# Tuning an antibody Fv against an Acinetobacter HTH iclR-type domain-containing protein

The target is an HTH iclR-type domain-containing protein from Acinetobacter.

Target sequence: MNPNQKSVSNQVLAVGRTIGVLKFAVNETKPFQVSDVAKSVNDVNSFTVLRYIKTLIELGYIEKTTCFKYQATSLAKELINVSH

Starting Fv, numbered sequentially along each chain: VH: DVQLQESGPSLVKPSQTLSLTCSVTGDIERVSFLSWIRKFPGNRLEYMGYVSRIGRTYYNPSLKSRISITRDTSKNQYYLDLNSVTTEDTATYYCANSSLEYWGQGTLVTVSA VL: DIVLTQSPATLSVTPGNSVSLSCRASQSIRGFLHWYQQKSHESPRLLIKYADERASGIPSRFRGRGRGTRFRLSINSVETEDFGMYFCQQSRRLPYTFGGGTKLEIK

Co-folded model of the target and the binder:
Amino acid sequence: MNPNQKSVSNQVLAVGRTIGVLKFAVNETKPFQVSDVAKSVNDVNSFTVLRYIKTLIELGYIEKTTCFKYQATSLAKELINVSH
Amino acid sequence: DVQLQESGPSLVKPSQTLSLTCSVTGDIERVSFLSWIRKFPGNRLEYMGYVSRIGRTYYNPSLKSRISITRDTSKNQYYLDLNSVTTEDTATYYCANSSLEYWGQGTLVTVSA
Amino acid sequence: DIVLTQSPATLSVTPGNSVSLSCRASQSIRGFLHWYQQKSHESPRLLIKYADERASGIPSRFRGRGRGTRFRLSINSVETEDFGMYFCQQSRRLPYTFGGGTKLEIK
């Protein structure tokens, strides 16, 4: 990622990518690894995916399990499961 | 591995503020948000609320404006304040992680004149 | 709030026999139902998460099932260390709520 590259439409690309990680996590039924997410989120390497996961841990939406795996919290599952 | 431990006074007088600390050691990423739960005499459990690592909170409406849950970002310590207590607040107080899998040992707080 | 109703309130069993505990939710909680054991002077111990997944280190004689509003915890061949209180807990909506408990005691 080039930090000097101007975004296309004043988007903060990390927000969209982080939401993508959150949606992936909520749809998983078992603990997942960083590599599982990286396969699902285009244009983002595993190191950057880990940074998004750690941010979501801080926000209360992902928590770490044993053996370098992660899972969505109940807060995340409730957030995504908004009725329409 | 992660350990949680409650600390604070075991006796509080009515109308005072009950203040407890939860200390978290070990793998802190297993605590995405920290919850407080209490168990009344008679085995009734009540979820009190949580605070996330960035300070976002939820409080059970049953406790209304009496409750405050906070975090010290530098010490991995979490705090519970419950204002204007009555004898009805006598309970064992626990802290637990987001999944309610890791619990402290609990601390009995008696509210008595 | 989502009310969880556990039955029976007390269950007397001879070690070696099997039992089943019930938890009913006042509205659908899908699979967001968890089971805990609590023995005297101990903290709650997570047994089953998300209706049917055993937590780490939980013996296979503990099995959970259910979905929606009706859930059960089965204990095959009850052992003496299994006596104590059992609670269900829902995480579908805040505030999270607990059932009133089932006491498992020796007959």
């Amino acid at each position: 990622m080039n930090p000097n590259q101007k975004s296309v439409s004043n988007q903060v690309l990390a927000v969209g990518r982080t939401i993508g990680v959150l949606k992936f996590a909520v749809n998983e039924t078992k603990p997942f690894q960083v590599s599982d997410v990286a396969k699902s989120v285009n244009d983002v390497n595993s190191f950057t995916v880990l940074r998004y996961i750690k941010t979501l841990i801080e926000l209360g939406y992902i928590e770490k399990t044993t053996c370098f795996k992660y899972q969505a919290t109940s807060l995340a599952k409730e957030l995504i499961n908004v009725s329409h | 591995d992660v350990q949680l431990q409650e600390s604070g006074p075991s006796l509080v007088k009515p109308s005072q503020t009950l203040s407890l600390t939860c200390s978290v050691t070990g793998d802190i990423e297993r605590v995405s948000f920290l919850s407080w739960i209490r168990k009344f005499p008679g085995n009734r459990l009540e979820y009190m609320g949580y605070v996330s690592r960035i300070g976002r909170t939820y409080y059970n409406p049953s406790l209304k404006s009496r409750i405050s849950i906070t975090r010290d970002t530098s010490k991995n310590q979490y705090y519970l304040d419950l204002n204007s207590v009555t004898t009805e607040d006598t309970a064992t107080y626990y802290c637990a992680n987001s999944s309610l899998e890791y619990w402290g040992q609990g601390t009995l707080v008696t509210v008595s004149a | 709030d989502i009310v969880l109703t556990q039955s029976p309130a007390t269950l007397s069993v001879t070690p070696g026999n099997s039992v089943s505990l019930s938890c009913r939710a006042s509205q659908s909680i899908r699979g967001f139902l968890h089971w805990y054991q609590q023995k005297s002077h101990e903290s709650p111990r997570l047994l089953i998460k998300y209706a049917d997944e055993r937590a780490s280190g939980i013996p296979s004689r503990f099995r959970g099932r259910g979905r929606g509003t009706r859930f059960r915890l089965s204990i095959n061949s009850v052992e003496t260390e299994d006596f104590g209180m059992y609670f269900c807990q829902q995480s579908r909506r805040l505030p999270y709520t607990f059932g009133g408990g089932t006491k498992l005691e020796i007959k």

All structures and binding outcomes here are computed predictions, not measurements.

## Step 1: Heavy-chain R53H

Heavy-chain Arg53, in CDR-H2, rests against target Ile57 and Glu58 and forms a salt bridge with the glutamate. With histidine here, predicted binding is greatly reduced, and no reliable bound arrangement emerges. Histidine is shorter and mostly neutral, so it probably cannot replace that charge pair.

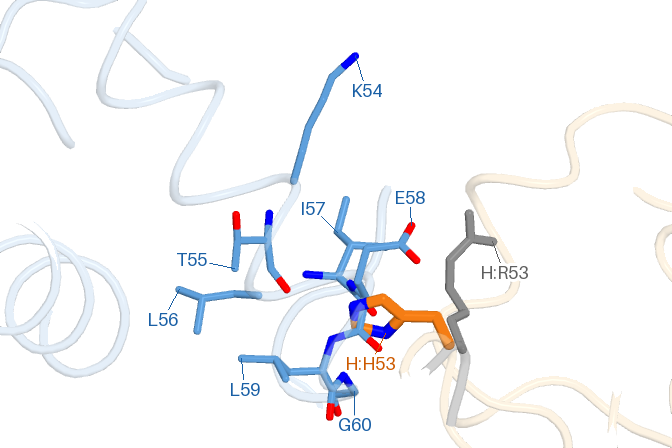
Heavy-chain R53H overlaid on the earlier pose near target Ile57 and Glu58, with the old side chain gray, the new one orange and target residues blue. These views use one predicted model apiece and draw its polar contacts as dashes; some don't hold up in repeat predictions, and the text doesn't count them.

## Step 2: Heavy-chain E29S and Y50W

Glu29, in CDR-H1, forms a salt bridge with target Lys54, touches Ile57 and Lys64, and bonds backbone to backbone with Lys64. Tyr50, in CDR-H2, lies against target Leu75.

Computed binding goes down. Trp50 still meets Leu75, while Ser29 keeps only the Lys64 contacts. Losing Lys54 and Ile57 may be the cost, though either mutation could be responsible.

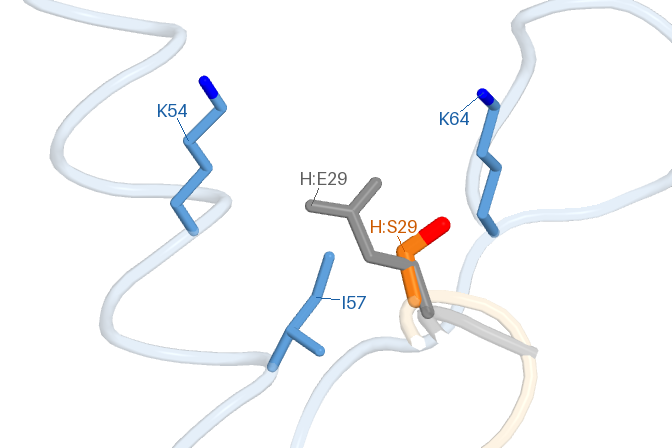
Heavy-chain E29S beside target Lys54, Ile57 and Lys64.

## Step 3: Heavy-chain S52T

Ser52, in CDR-H2, only grazes target Glu58 and Leu59. Predicted binding is improved, and S52T enters the working design.

Threonine's contacts remain light but extend to target Gly60, and heavy-chain Arg56 moves its hydrogen bond from target Tyr61 to the Leu59 backbone. The extra methyl may help seat the loop against this helix end.

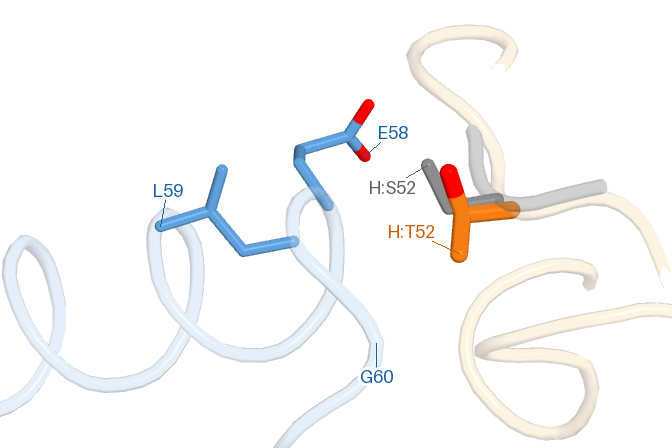
Heavy-chain S52T with target Glu58, Leu59 and Gly60.

## Step 4: Heavy-chain R53S and S98L

Arg53 supplies the salt bridge to target Glu58, and Ser98, in CDR-H3, hydrogen-bonds to target Glu63. Predicted affinity falls sharply, with no convincing pose to inspect. Both polar interactions are chemically ruled out. Given step 1, removing the arginine may be enough, leaving the leucine's effect unknown.

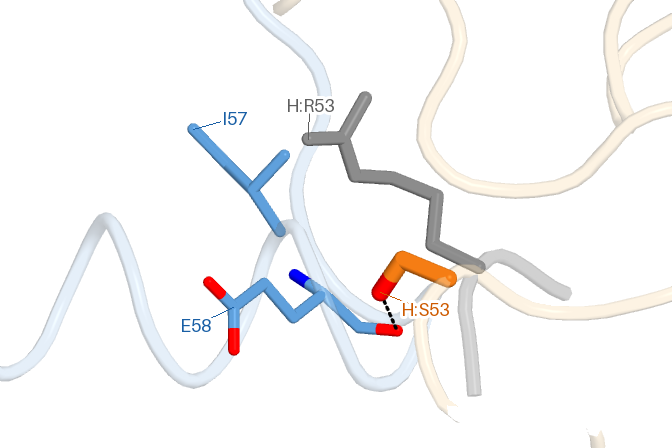
Heavy-chain R53S near target Ile57 and Glu58.

## Step 5: Heavy-chain E29D and light-chain Y96W

Heavy-chain Glu29 contacts target Lys54, Ile57 and Lys64. Light-chain Tyr96, in CDR-L3, now just brushes target Ser74 and Leu75. This pair is predicted to bind better, and both mutations are kept.

Trp96 sits firmly against Ser74 and Leu75, and light-chain Tyr50 gains a hydrogen bond to Ser74. Asp29 retains Ile57 and Lys64 but loses the Lys54 salt bridge. The larger ring plausibly drives the gain, although it is not tested alone.

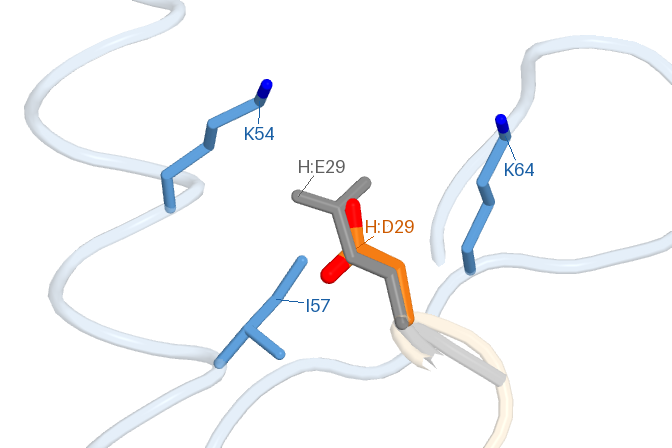
Heavy-chain E29D alongside target Lys54, Ile57 and Lys64.

## Step 6: Heavy-chain Y50M and T52Y

Tyr50 covers target Leu75, and Thr52 has settled against target Leu59. Computed binding drops steeply.

Met50 hardly reaches Leu75, while Tyr52 spreads across Leu59, Gly60 and Leu75. The light chain gains some contacts, but hydrogen bonds from heavy-chain Arg56 and light-chain Tyr50 disappear. The bulky tyrosine may force the Fv to shift, with the loss of the ring at 50 possibly contributing.

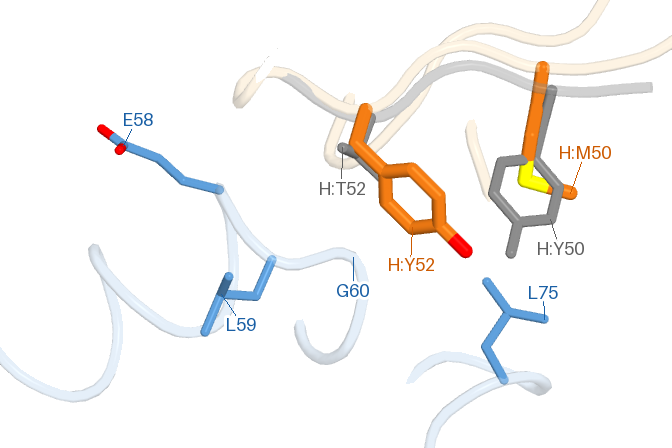
Heavy-chain T52Y and Y50M among target Glu58, Leu59, Gly60 and Leu75.

## Step 7: Heavy-chain R30F and F33L

In CDR-H1, Arg30 leans on target Lys64, and Phe33 spans target Gly60, Thr73 and Leu75. The variant is predicted to bind worse.

Phe30 extends along the target strand from Lys64 to Thr66. Leu33, however, loses Thr73, and light-chain Trp96 slips off Ser74. A smaller side chain at 33 could be costing more than the new strand contacts provide.

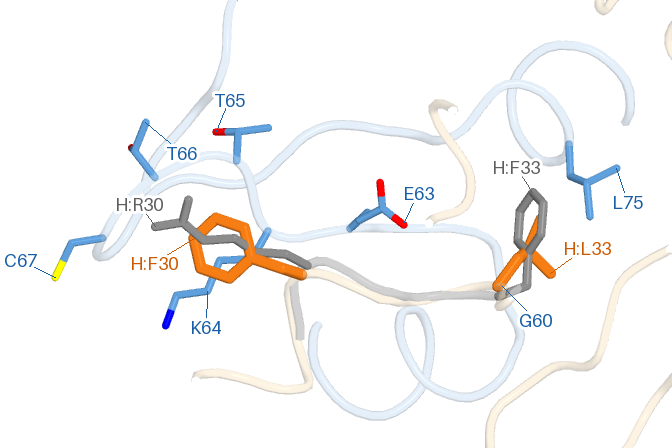
Heavy-chain R30F and F33L with target Gly60, Lys64, Thr65, Thr66 and Leu75.

## Step 8: Heavy-chain R30K and light-chain L94M

Heavy-chain Arg30 touches target Lys64, while light-chain Leu94, in CDR-L3, skims target Leu75 and Glu78. Predicted binding is essentially unchanged, so neither mutation is adopted. Lys30 keeps the same contact and charge, and Met94 stays peripheral, which probably explains the indifference.

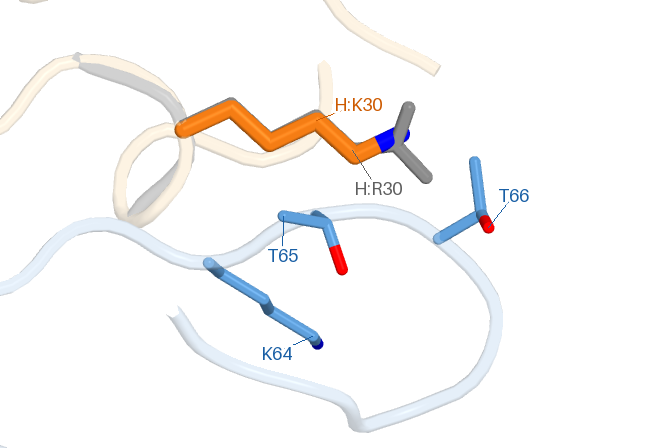
Heavy-chain R30K next to target Lys64, Thr65 and Thr66.

## Step 9: Heavy-chain S99Y and light-chain R93Y

Heavy-chain Ser99, in CDR-H3, hydrogen-bonds to target Glu63. Light-chain Arg93, in CDR-L3, has only a faint contact with target Glu78. Predicted affinity falls a long way.

Tyr99 trades Glu63 for target Gln71, Ala72 and Thr73, and Tyr93 finds no stable partner. Hydrogen bonds to target Gly60 and Ser74 are lost, and heavy-chain Asp29 ends up near the like-charged target Glu58. The large ring at 99 may be displacing the interface.

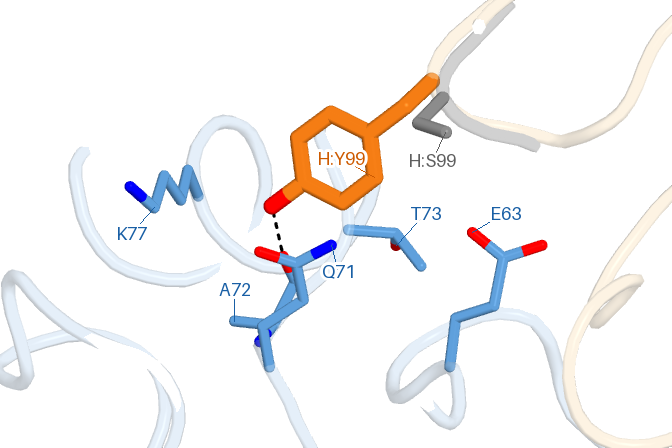
Heavy-chain S99Y amid target Glu63, Gln71, Ala72 and Thr73.

## Step 10: Heavy-chain Y50H

Tyr50 lies against target Leu75. With histidine, computed binding stays about level, and the working design keeps tyrosine. His50 preserves the contact, although light-chain Trp96 loses its own with Leu75. A smaller ring seems adequate here.

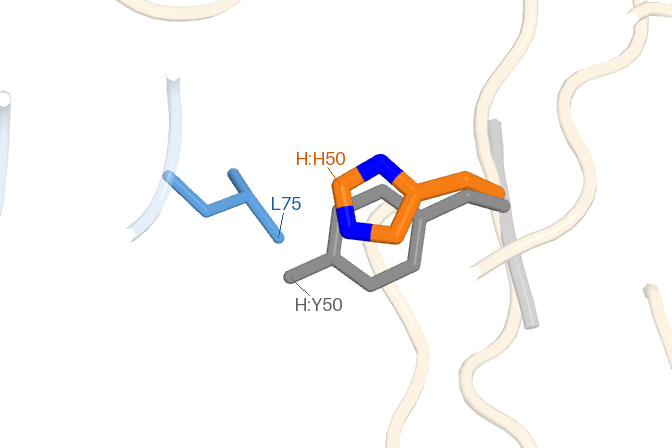
Heavy-chain Y50H beside target Leu75.

## Step 11: Heavy-chain R30F and light-chain Y50Q

Heavy-chain Arg30 contacts target Lys64. Light-chain Tyr50, in CDR-L2, hydrogen-bonds to target Ser74 and rests on Lys77. Predicted affinity rises, and both mutations join the working design.

Phe30 again lies along Lys64, Thr65 and Thr66, and heavy-chain Asp29 gains contact with target Lys54. Gln50 merely grazes Lys77. Phenylalanine likely helps by covering the strand and removing a positive charge beside Lys64. That would implicate F33L in step 7, though R30F is never tested alone.

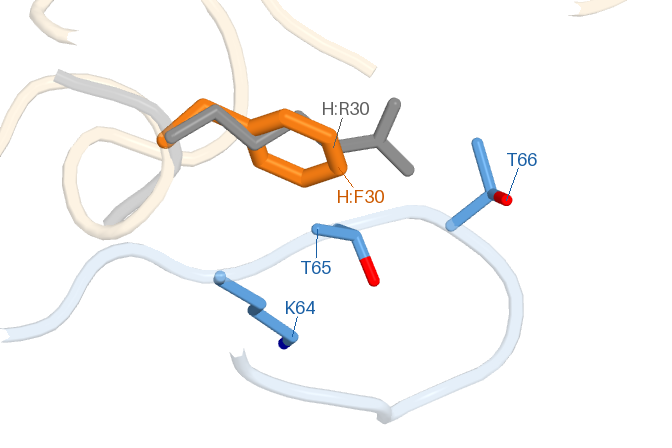
Heavy-chain R30F along target Lys64, Thr65 and Thr66.

## Step 12: Heavy-chain F33Q and light-chain R30F

Heavy-chain Phe33 spans target Gly60, Thr73 and Leu75. Light-chain Arg30, in CDR-L1, hydrogen-bonds to the backbone of target Val82. Predicted binding is strongly reduced.

Gln33 bonds to the Gly60 backbone and touches Leu75 but loses Thr73. Light-chain Phe30 exchanges the Val82 bond for contact with target His84, and heavy-chain Ser99 loses its bond to Glu63. A polar side chain probably replaces the ring at 33 poorly, but both mutations may matter.

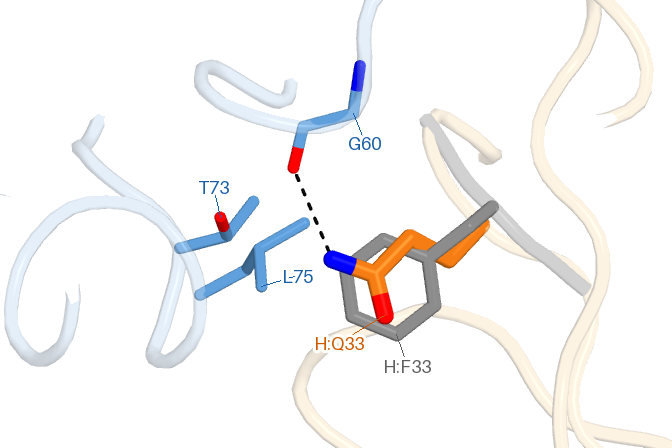
Heavy-chain F33Q facing target Gly60, Thr73 and Leu75.

## Step 13: Heavy-chain S32L and R56M

Ser32, in CDR-H1, hydrogen-bonds to the backbone of target Ile57, Gly60 and Ile62 and sits close to Glu63. Arg56, in CDR-H2, bonds to the target Leu59 backbone.

Computed binding goes down heavily, and no trustworthy pose is found. Neither new side chain can donate a hydrogen bond, and leucine is probably too large for the serine's niche.

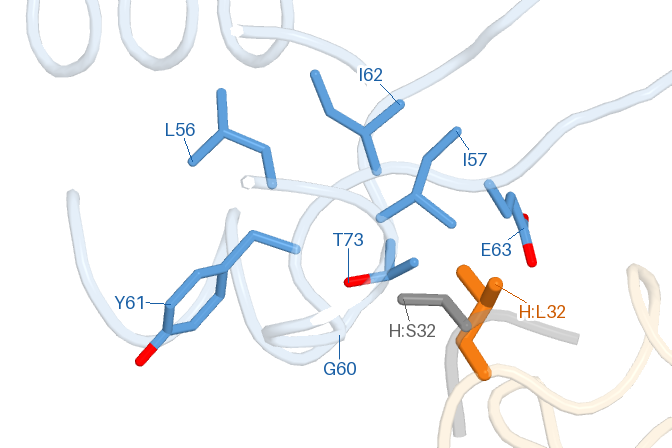
Heavy-chain S32L near target Ile57, Gly60, Ile62 and Glu63.

## Step 14: Heavy-chain F33W and light-chain S91H

Heavy-chain Phe33 sits against target Gly60, Thr73 and Leu75, and light-chain Ser91, in CDR-L3, hydrogen-bonds to target Ser74. This variant is predicted to bind far worse.

His91 keeps the Ser74 bond. Trp33 bonds to the Gly60 backbone but gives up Thr73, while heavy-chain Ser32 loses its Gly60 bond and Thr52 leaves Leu59. Added bulk at either position may be disturbing these neighbors.

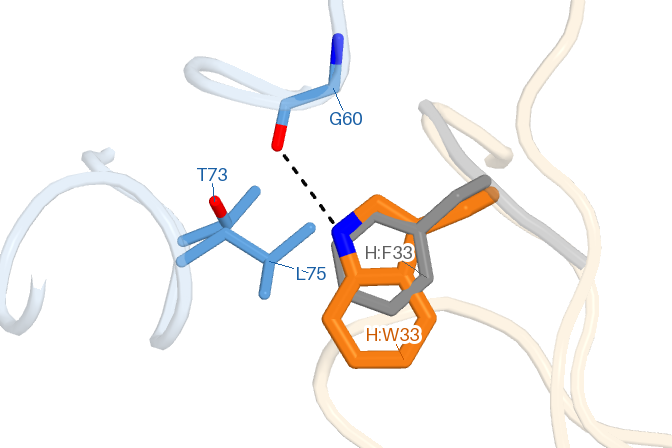
Heavy-chain F33W with target Gly60, Thr73 and Leu75.

## Step 15: Heavy-chain S32M

Ser32 bonds to the target backbone at Ile57, Gly60 and Ile62. With methionine, predicted affinity falls drastically, and the complex cannot be placed reliably. This single mutation suggests that the site needs a small hydrogen-bonding side chain, and that S32L alone could explain step 13.

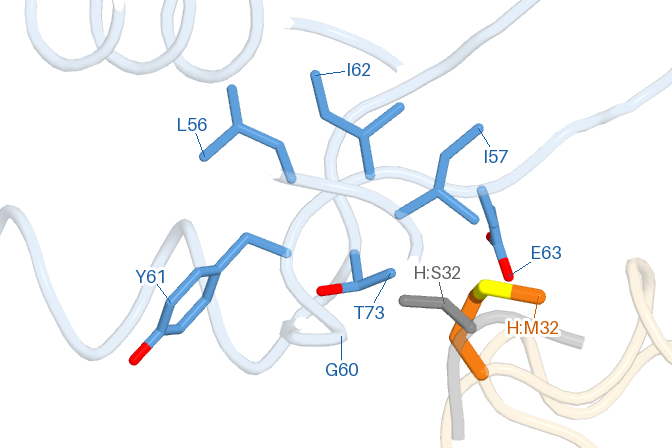
Heavy-chain S32M near target Ile57, Gly60, Ile62 and Glu63.

## The resulting design and what the target wants

The best design comes from step 11 and carries heavy-chain E29D, R30F and S52T with light-chain Y50Q and Y96W. It is predicted to bind far better than the starting Fv, with a confidently modelled interface.

Final sequence: VH: DVQLQESGPSLVKPSQTLSLTCSVTGDIDFVSFLSWIRKFPGNRLEYMGYVTRIGRTYYNPSLKSRISITRDTSKNQYYLDLNSVTTEDTATYYCANSSLEYWGQGTLVTVSA VL: DIVLTQSPATLSVTPGNSVSLSCRASQSIRGFLHWYQQKSHESPRLLIKQADERASGIPSRFRGRGRGTRFRLSINSVETEDFGMYFCQQSRRLPWTFGGGTKLEIK

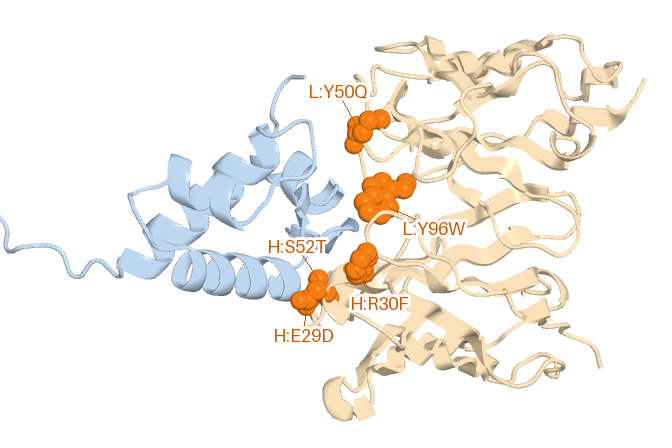
The whole final complex, with the target pale blue, the Fv pale orange and side chains that differ from the start as orange spheres.

The predictions most clearly favor keeping heavy-chain Ser32 against the target backbone around Gly60, and heavy-chain Arg53 paired with target Glu58. Heavy-chain threonine at 52 is favored beside target Leu59.

Paired mutations give less certain support for the rest. On the heavy chain, they favor phenylalanine at 33 over target Gly60, Thr73 and Leu75, phenylalanine at 30 along the Lys64 strand, and serine at 99 for Glu63. An acidic residue suits heavy-chain 29, where aspartate forms a salt bridge with target Lys54 in the final model. Target Leu75 appears to suit rings, with tryptophan at light-chain 96 and tyrosine or histidine at heavy-chain 50.

The predictions argue against bulky side chains at heavy-chain 32, 52 and 99, against removing the charge at 53, and against replacing Phe33. Extra contacts seem to help only when the central polar interactions survive.